Nanobody mutants against the mRNA interferase YoeB

The nanobody covered a patch of YoeB from Lactobacillaceae where β-strands and neighboring loops present aliphatic and aromatic side chains alongside basic ones. All structures and effects on binding described here were computed, not measured.

Target sequence: MFNVKERRILKKHIKNLKSASLYKTYRKIHNKLETDPLIRTHHFELLAKRGVKPPVYSKRISQDNRIVYSVDLKSKEVIIFSAWWHYSSGNQSLIHNKI

Starting nanobody: QVQLQESGGGLVQAGGSLRLSCAASGRTFSKLSMGWFRQAPGKEREFVTAILPIPEFTNYADSVKGRFTISRDNAKNTAYLQMNSLKPEDTAVYYCAGQNFKLIEKESEVKYWGQGTQVTVSS

The predicted pose of the binder on its target:
Amino acid sequence: MFNVKERRILKKHIKNLKSASLYKTYRKIHNKLETDPLIRTHHFELLAKRGVKPPVYSKRISQDNRIVYSVDLKSKEVIIFSAWWHYSSGNQSLIHNKI
Amino acid sequence: QVQLQESGGGLVQAGGSLRLSCAASGRTFSKLSMGWFRQAPGKEREFVTAILPIPEFTNYADSVKGRFTISRDNAKNTAYLQMNSLKPEDTAVYYCAGQNFKLIEKESEVKYWGQGTQVTVSS
């Protein structure tokens, strides 16, 4: 069992996922991270391993959104950094870290 | 698909500072991992630093840790390299590098290259 922690920004991301009818998919993946965060489902991808500890991975919620998370095998800790990355305003990411 | 253009290179005295910019054109800058490589005369191109877009993780070559800082501005589609406490051995052509999502850790992982900008540090 892994302890799964969400960064503060996930509160905003979860609002967006609910509005897009993707929250059920997010919860399914989140629950899997508690038991097997490295299982190769939902387009599992390693994003960073060297120079970044613990390693960072992603799984897809949808075509446009990923859960980005780290896994510390020693402490049995997962940190979710992002779950909402779909921004449709041209070639820019819209970051909702404030107004 | 993605084009990278460096700017801000030039001549600077040892101990000085310089800031390089890398403007990206094309799509989805916010999903690009960005990095910098450099090539001194007669040497192979070497990794300097990289930044993962989300989370914003950075990696630095040991030779530049504490002196160089990579950053990004998604609103301007631009990555930056702040170079402080410059030494003559930092003299090189500096190349901006890009890769979709994954943190760049070595040259073979680069998908997009800039054309390079010369940095010369005089003693």

Residues are numbered sequentially along each chain, not by an antibody scheme. In the starting model, the binder's K31 (CDR1), P53 and I54 (CDR2) gathered around target W85. Binder P55 and F57 lay against target F81, with F57 also reaching V56. In CDR3, F101 met target R66 and W85, K102 rested on target L47, and L103 contacted target A48 while forming a backbone hydrogen bond with L47. Every mutation was in the binder, and each mutant was compared with its parent, the best design up to that point.

Mutant 1. The T28→L + S30→T + N59→S variant was predicted to bind about as well as the parent. Position 28 in CDR1 had no stable contact with either side chain. S30 had grazed target W85, and threonine grazed W85 and H86, while shortening N59 in CDR2 removed a faint contact with target R50. The pose shifted and binder K31 gained a hydrogen bond to the backbone of target D64, but with no net benefit. The parent was kept.

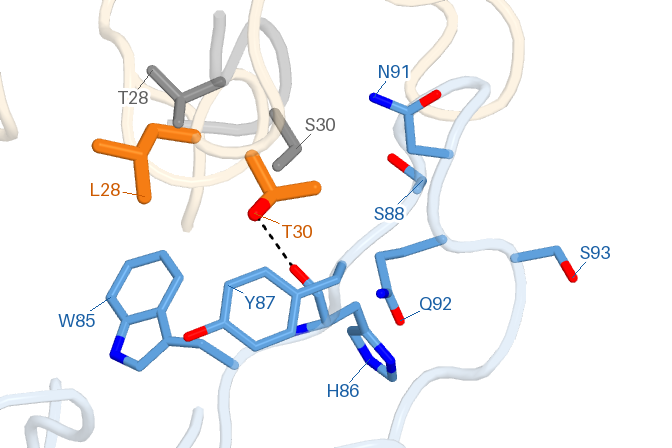
S30→T and T28→L near target W85, H86 and Y87, with old side chains in gray, new ones in orange and target residues in blue. These views use one predicted model apiece and draw its polar contacts as dashes; only those that persist from model to model count as bonds in the text.

Mutant 2. The predicted effect of S30→L + I54→V + P55→T on binding was strongly negative. S30 had been marginal, but I54 and P55 had rested on target W85 and F81. The mutant could not be docked reliably, so its contacts were unknown. Trimming the isoleucine and replacing the rigid proline with a polar residue may have loosened the fit of CDR2 against these aromatic rings.

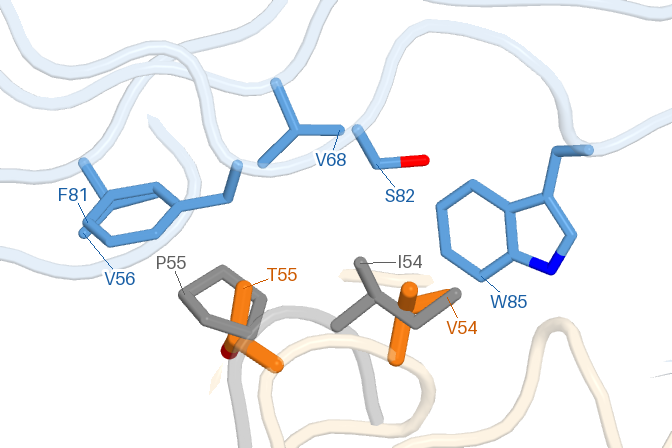
I54→V and P55→T, overlaid on the parent's pose, with target V56, F81 and W85.

Mutant 3. When S30→Y + I54→W + N59→Q was modeled, the complex was destabilized. Of the three original residues, only I54 had made a firm contact, with target W85, and the mutant had no dependable pose. Two large aromatic groups introduced near W85 could have crowded it, although neither could be blamed individually.

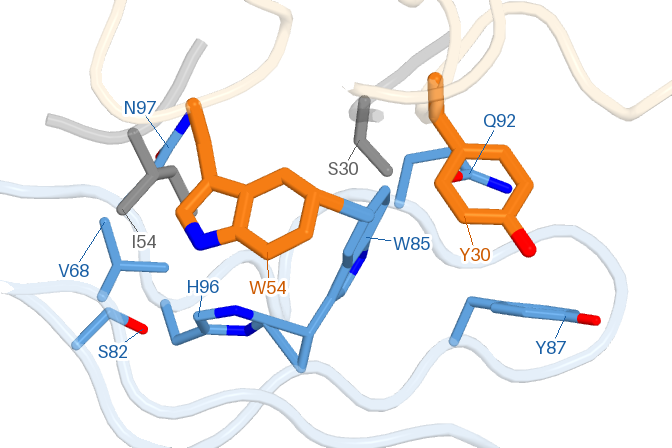
I54→W and S30→Y with target V68, S82, W85 and Y87.

Mutant 4. The S30→E + L52→I + P55→L variant was a weaker predicted binder than the parent. L52 in CDR2 had lightly touched target L47, A48 and V56, S30 had brushed W85, and P55 had lain on F81. The mutant's placement was uncertain. Both CDR2 mutations preserved hydrophobicity, so altered loop shape was a possible cause, as was the new charge at position 30.

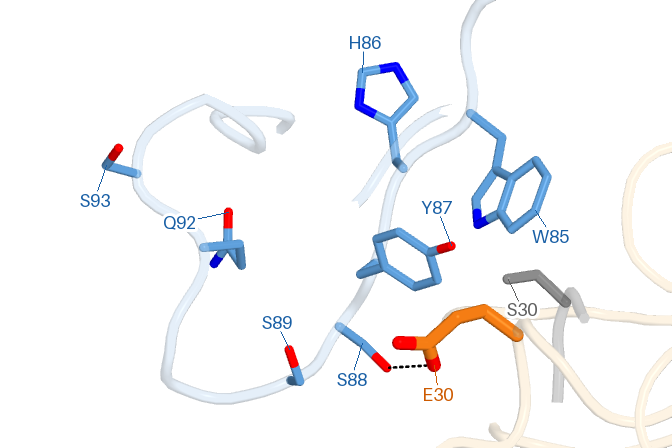
S30→E beside target W85, H86 and Y87.

Mutant 5. The computed effect of K31→I + E56→G + F101→Y on binding was positive. Isoleucine retained the lysine's contact with target W85 and added Y87, plausibly because a branched hydrocarbon suits these rings better than a charged chain. Y101 lay against target R66 and W85 as phenylalanine had, and binder position 56 had no lasting contact before or after. The pose shifted, bringing binder L52 firmly onto target L47. The gain could not be assigned to one mutation, and all three were carried forward in the new parent.

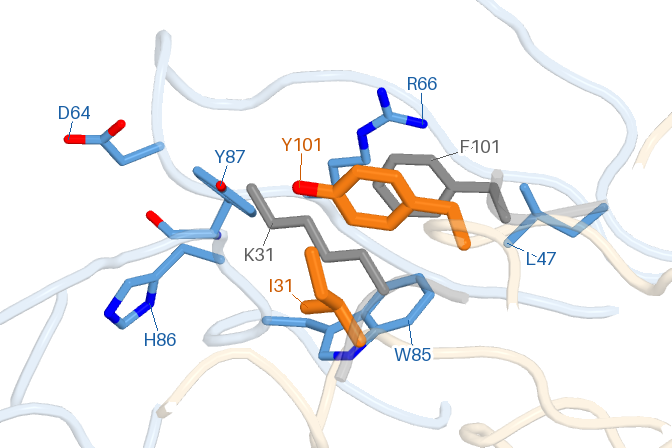
F101→Y and K31→I with target R66, W85 and Y87.

Mutant 6. Modeling T28→S + F57→G gave a strongly destabilized complex. In the parent, T28 had just reached target Y87, and F57 had lain across target K53 and V56. The pair removed a methyl group from CDR1 and a whole ring from CDR2, but no reliable pose emerged to show which loss mattered. The parent was retained.

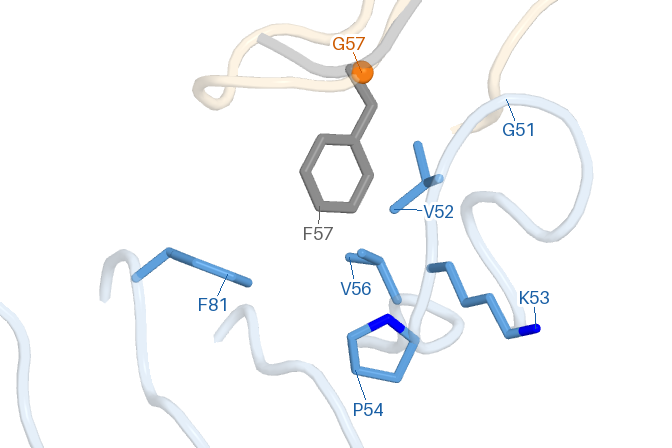
F57→G with target V52, K53, V56 and F81.

Mutant 7. The L52→Y + Y101→D variant was predicted to bind far more weakly than the parent. L52 had fitted against target L47 and V56, and Y101 against R66 and W85. The mutant found no convincing pose. Aspartate might seem a natural partner for arginine, but it lacks the broad face that tyrosine offered to both neighbors. Tyrosine at 52 may also have been too large.

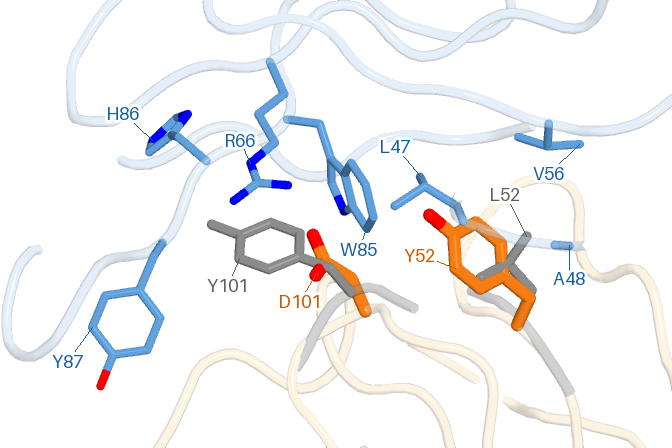
Y101→D and L52→Y, superimposed on the parent's pose, with target L47, V56, R66 and W85.

Mutant 8. The modeled effect of G26→A + T28→S + E105→T was negative. G26 in CDR1 had made no persistent contact, T28 had skimmed target Y87, and E105 in CDR3 had skimmed target K49. The mutant could not be placed with confidence, and such slight contacts did not explain the loss. T28→S was shared with mutant 6, but was not isolated in either.

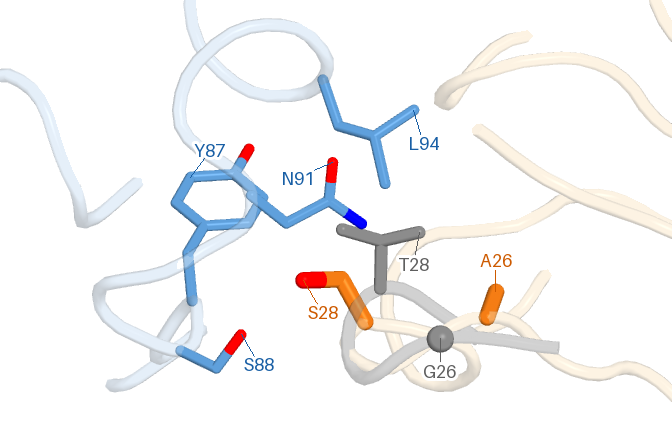
T28→S and G26→A near target Y87, S88 and N91.

Mutant 9. When P53→A + F57→G was modeled, the complex was greatly stabilized. Binder P53 had rested on target W85, whereas alanine made no regular contact. Glycine gave up the phenylalanine's hold on target K53 and V56 and only brushed G51 and V52. The gain seemed to come from the accompanying shift in pose. Binder I54 left W85 for V68 and S82, Y101 left W85 and lay against L47, R66 and V68, L52 exchanged L47 for A48, and T28 settled on W85. Binder E105 formed a salt bridge with target R50 in this pose. A smaller, more flexible CDR2 may have allowed the new seating. F57→G had also been in mutant 6, so its effect appeared to depend on the accompanying mutation. This mutant became the parent.

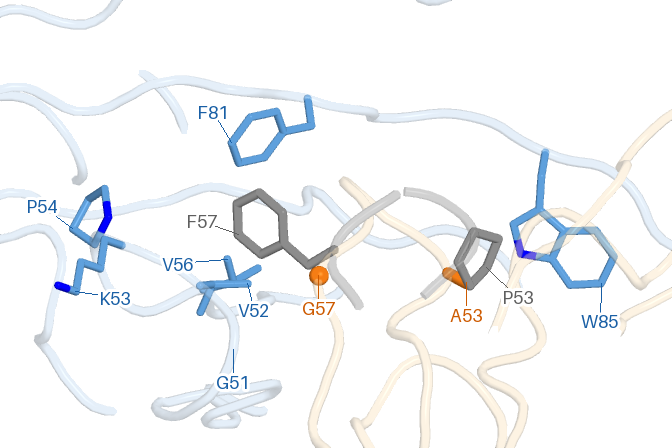
F57→G and P53→A with target G51, V52, V56 and W85.

Mutant 10. The L52→Y + I54→R + Y101→K variant was a much weaker predicted binder than the parent. L52 had contacted target A48 and V56, I54 had covered V68 and S82, and Y101 had spanned L47, R66 and V68. No trustworthy pose was obtained. Two positive charges on this largely nonpolar surface, close to target R66, were probably unfavorable.

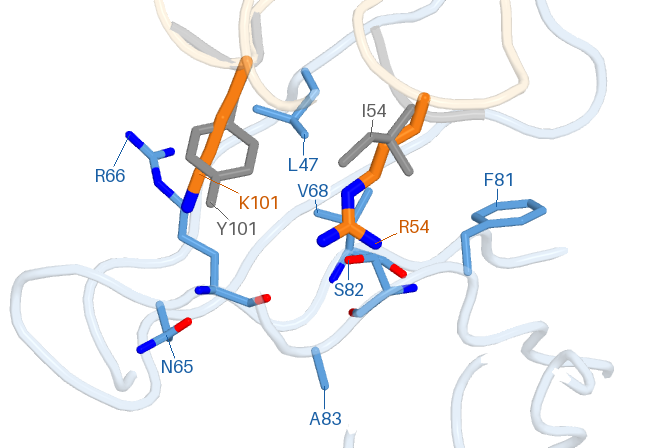
Y101→K and I54→R, laid onto the parent's pose, with target L47, R66, V68 and S82.

Mutant 11. The predicted effect of L52→P + I54→E + Y101→T was strongly negative. The same three positions were changed, and again the binding mode was unresolved. Proline could have distorted CDR2, glutamate would have brought a charge against target V68, and threonine was probably too short to span L47, R66 and V68 as tyrosine had.

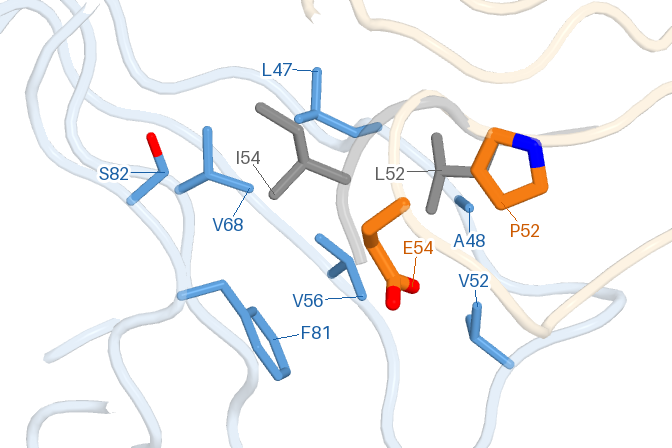
I54→E and L52→P, placed in the parent's pose, with target A48, V56, V68 and S82.

Mutant 12. With G57→A + L103→F, the modeled complex was greatly destabilized. A57 pressed on target V52, which glycine had only grazed. F103 kept the backbone hydrogen bond to target L47 and the contact with A48, and also reached V52. Binder K102 moved off L47 into a salt bridge with target E45, and E105 gained packing against R50. These added contacts did not account for the loss, though extra bulk on V52 from two loops may have strained the fit.

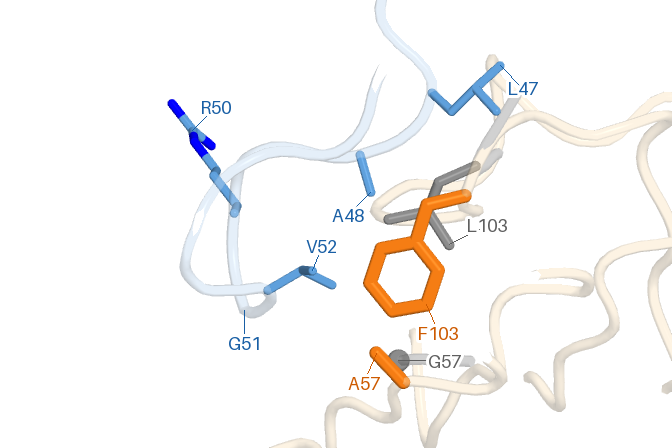
L103→F and G57→A with target L47, A48 and V52.

Mutant 13. The L52→M + I54→W variant was predicted to bind more weakly than the parent. Methionine reproduced the leucine's contacts with target A48 and V56. Tryptophan kept target S82 but traded V68 for F81, and binder P55 gained a contact with V52. The large ring may have been unable to sit where isoleucine had, although the more flexible methionine could also have contributed.

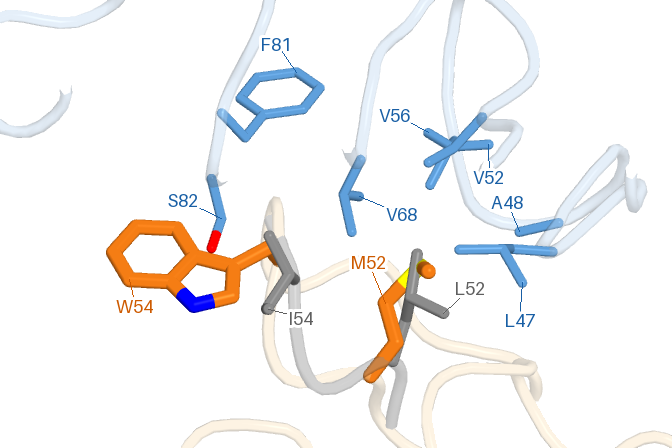
I54→W and L52→M with target A48, V56, V68, F81 and S82.

Mutant 14. The computed effect of I31→M + I54→D + G56→A was strongly negative. I31 had leaned on target W85, I54 on V68 and S82, and G56 had been in slight contact with V52. The mutant lacked a reliable pose. As in mutants 10 and 11, a charged residue replaced I54, and burying it against V68 would likely be costly, but the other two mutations could not be ruled out.

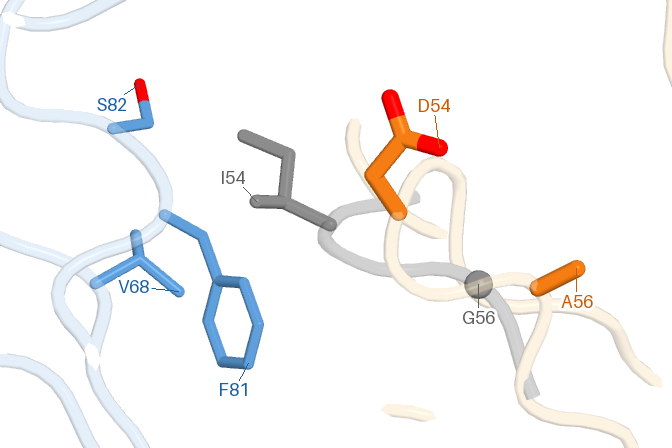
I54→D and G56→A, overlaid on the parent's pose, with target V68, F81 and S82.

Mutant 15. When I54→F + Y101→D was modeled, the complex was strongly destabilized and its geometry was uncertain. Both original residues had touched target V68, with I54 also on S82 and Y101 on L47 and R66. As in mutant 7, any attraction between aspartate and R66 apparently failed to compensate for the changes, here a lost ring at 101 and a bulkier residue at 54.

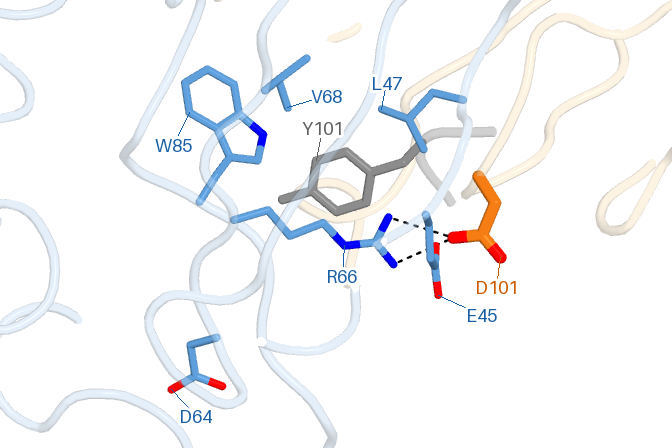
Y101→D with target L47, R66 and V68.

Mutant 16. The P55→I + G57→S variant was a weaker predicted binder than the parent. Proline had contacted both target V56 and F81, whereas isoleucine retained only F81. Serine sat against target V52, as alanine had in mutant 12. Both results were consistent with there being little room for a side chain at 57 in this pose, though losing the proline could equally have mattered here.

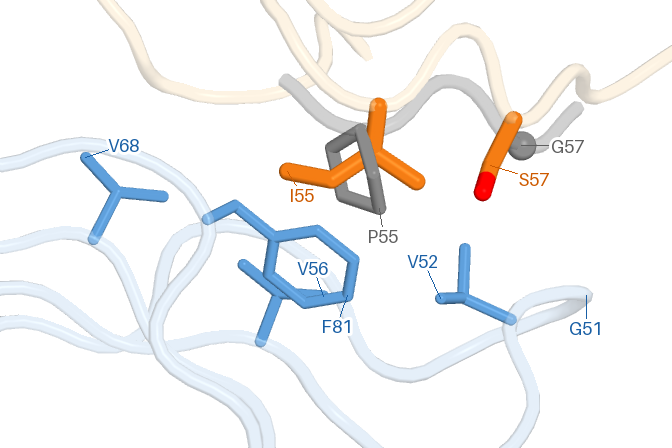
P55→I and G57→S with target V52, V56 and F81.

Mutant 17. The predicted effect of I31→S + Y101→M + E105→V was strongly negative. I31 had rested on target W85, Y101 on L47, R66 and V68, and E105 had paired with R50. No dependable pose was found. Serine offered little surface to tryptophan, methionine lacked a flat ring, and valine could not form the salt bridge, so three parts of the interface were probably compromised together.

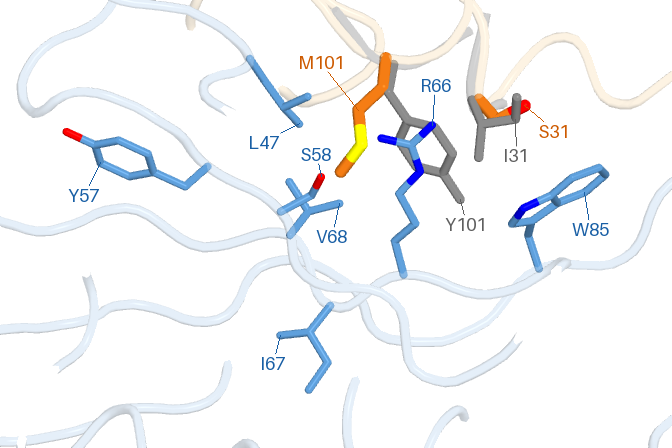
Y101→M and I31→S, superimposed on the parent's pose, with target L47, R66, V68 and W85.

The best design was mutant 9, which carried K31→I + P53→A + E56→G + F57→G + F101→Y. It had a confidently modeled interface and was predicted to bind far better than the starting nanobody.

Final nanobody: QVQLQESGGGLVQAGGSLRLSCAASGRTFSILSMGWFRQAPGKEREFVTAILAIPGGTNYADSVKGRFTISRDNAKNTAYLQMNSLKPEDTAVYYCAGQNYKLIEKESEVKYWGQGTQVTVSS

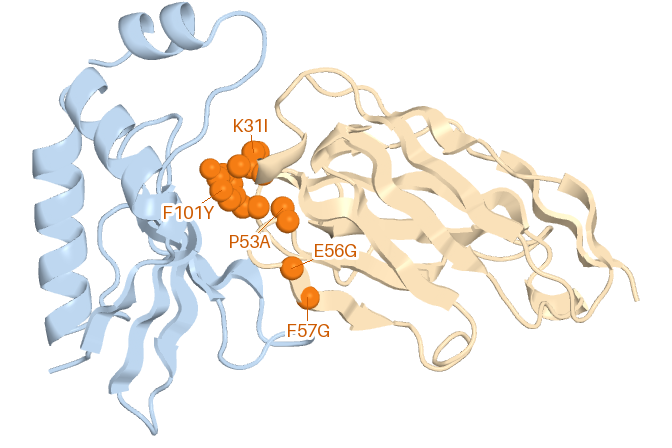
The whole final complex, with the target in pale blue, the binder in pale orange and side chains that differ from the start as orange spheres.

For this target, the predictions favored close nonpolar coverage of the strands. The binder supplied medium-sized aliphatic residues at 52 (on target A48 and V56) and 54 (on V68 and S82), proline at 55 (on V56 and F81), and an aromatic ring at 101 (on L47, R66 and V68). Binder K102 and L103 held the strand at target L47 and A48, partly through a backbone hydrogen bond. Around this core, T28 and I31 covered target W85, and the acidic E105 paired with target R50. Alanine at 53 together with glycine at 57 was favored, apparently for the pose it allowed.

The predictions disfavored mutants with charged or aromatic residues at 54, a nonaromatic residue at 101, a replacement for P55, or added bulk against target V52 from positions 57 and 103. Because mutations were always combined, these preferences were inferred from recurring patterns, and additional contacts alone were no guarantee of better predicted binding.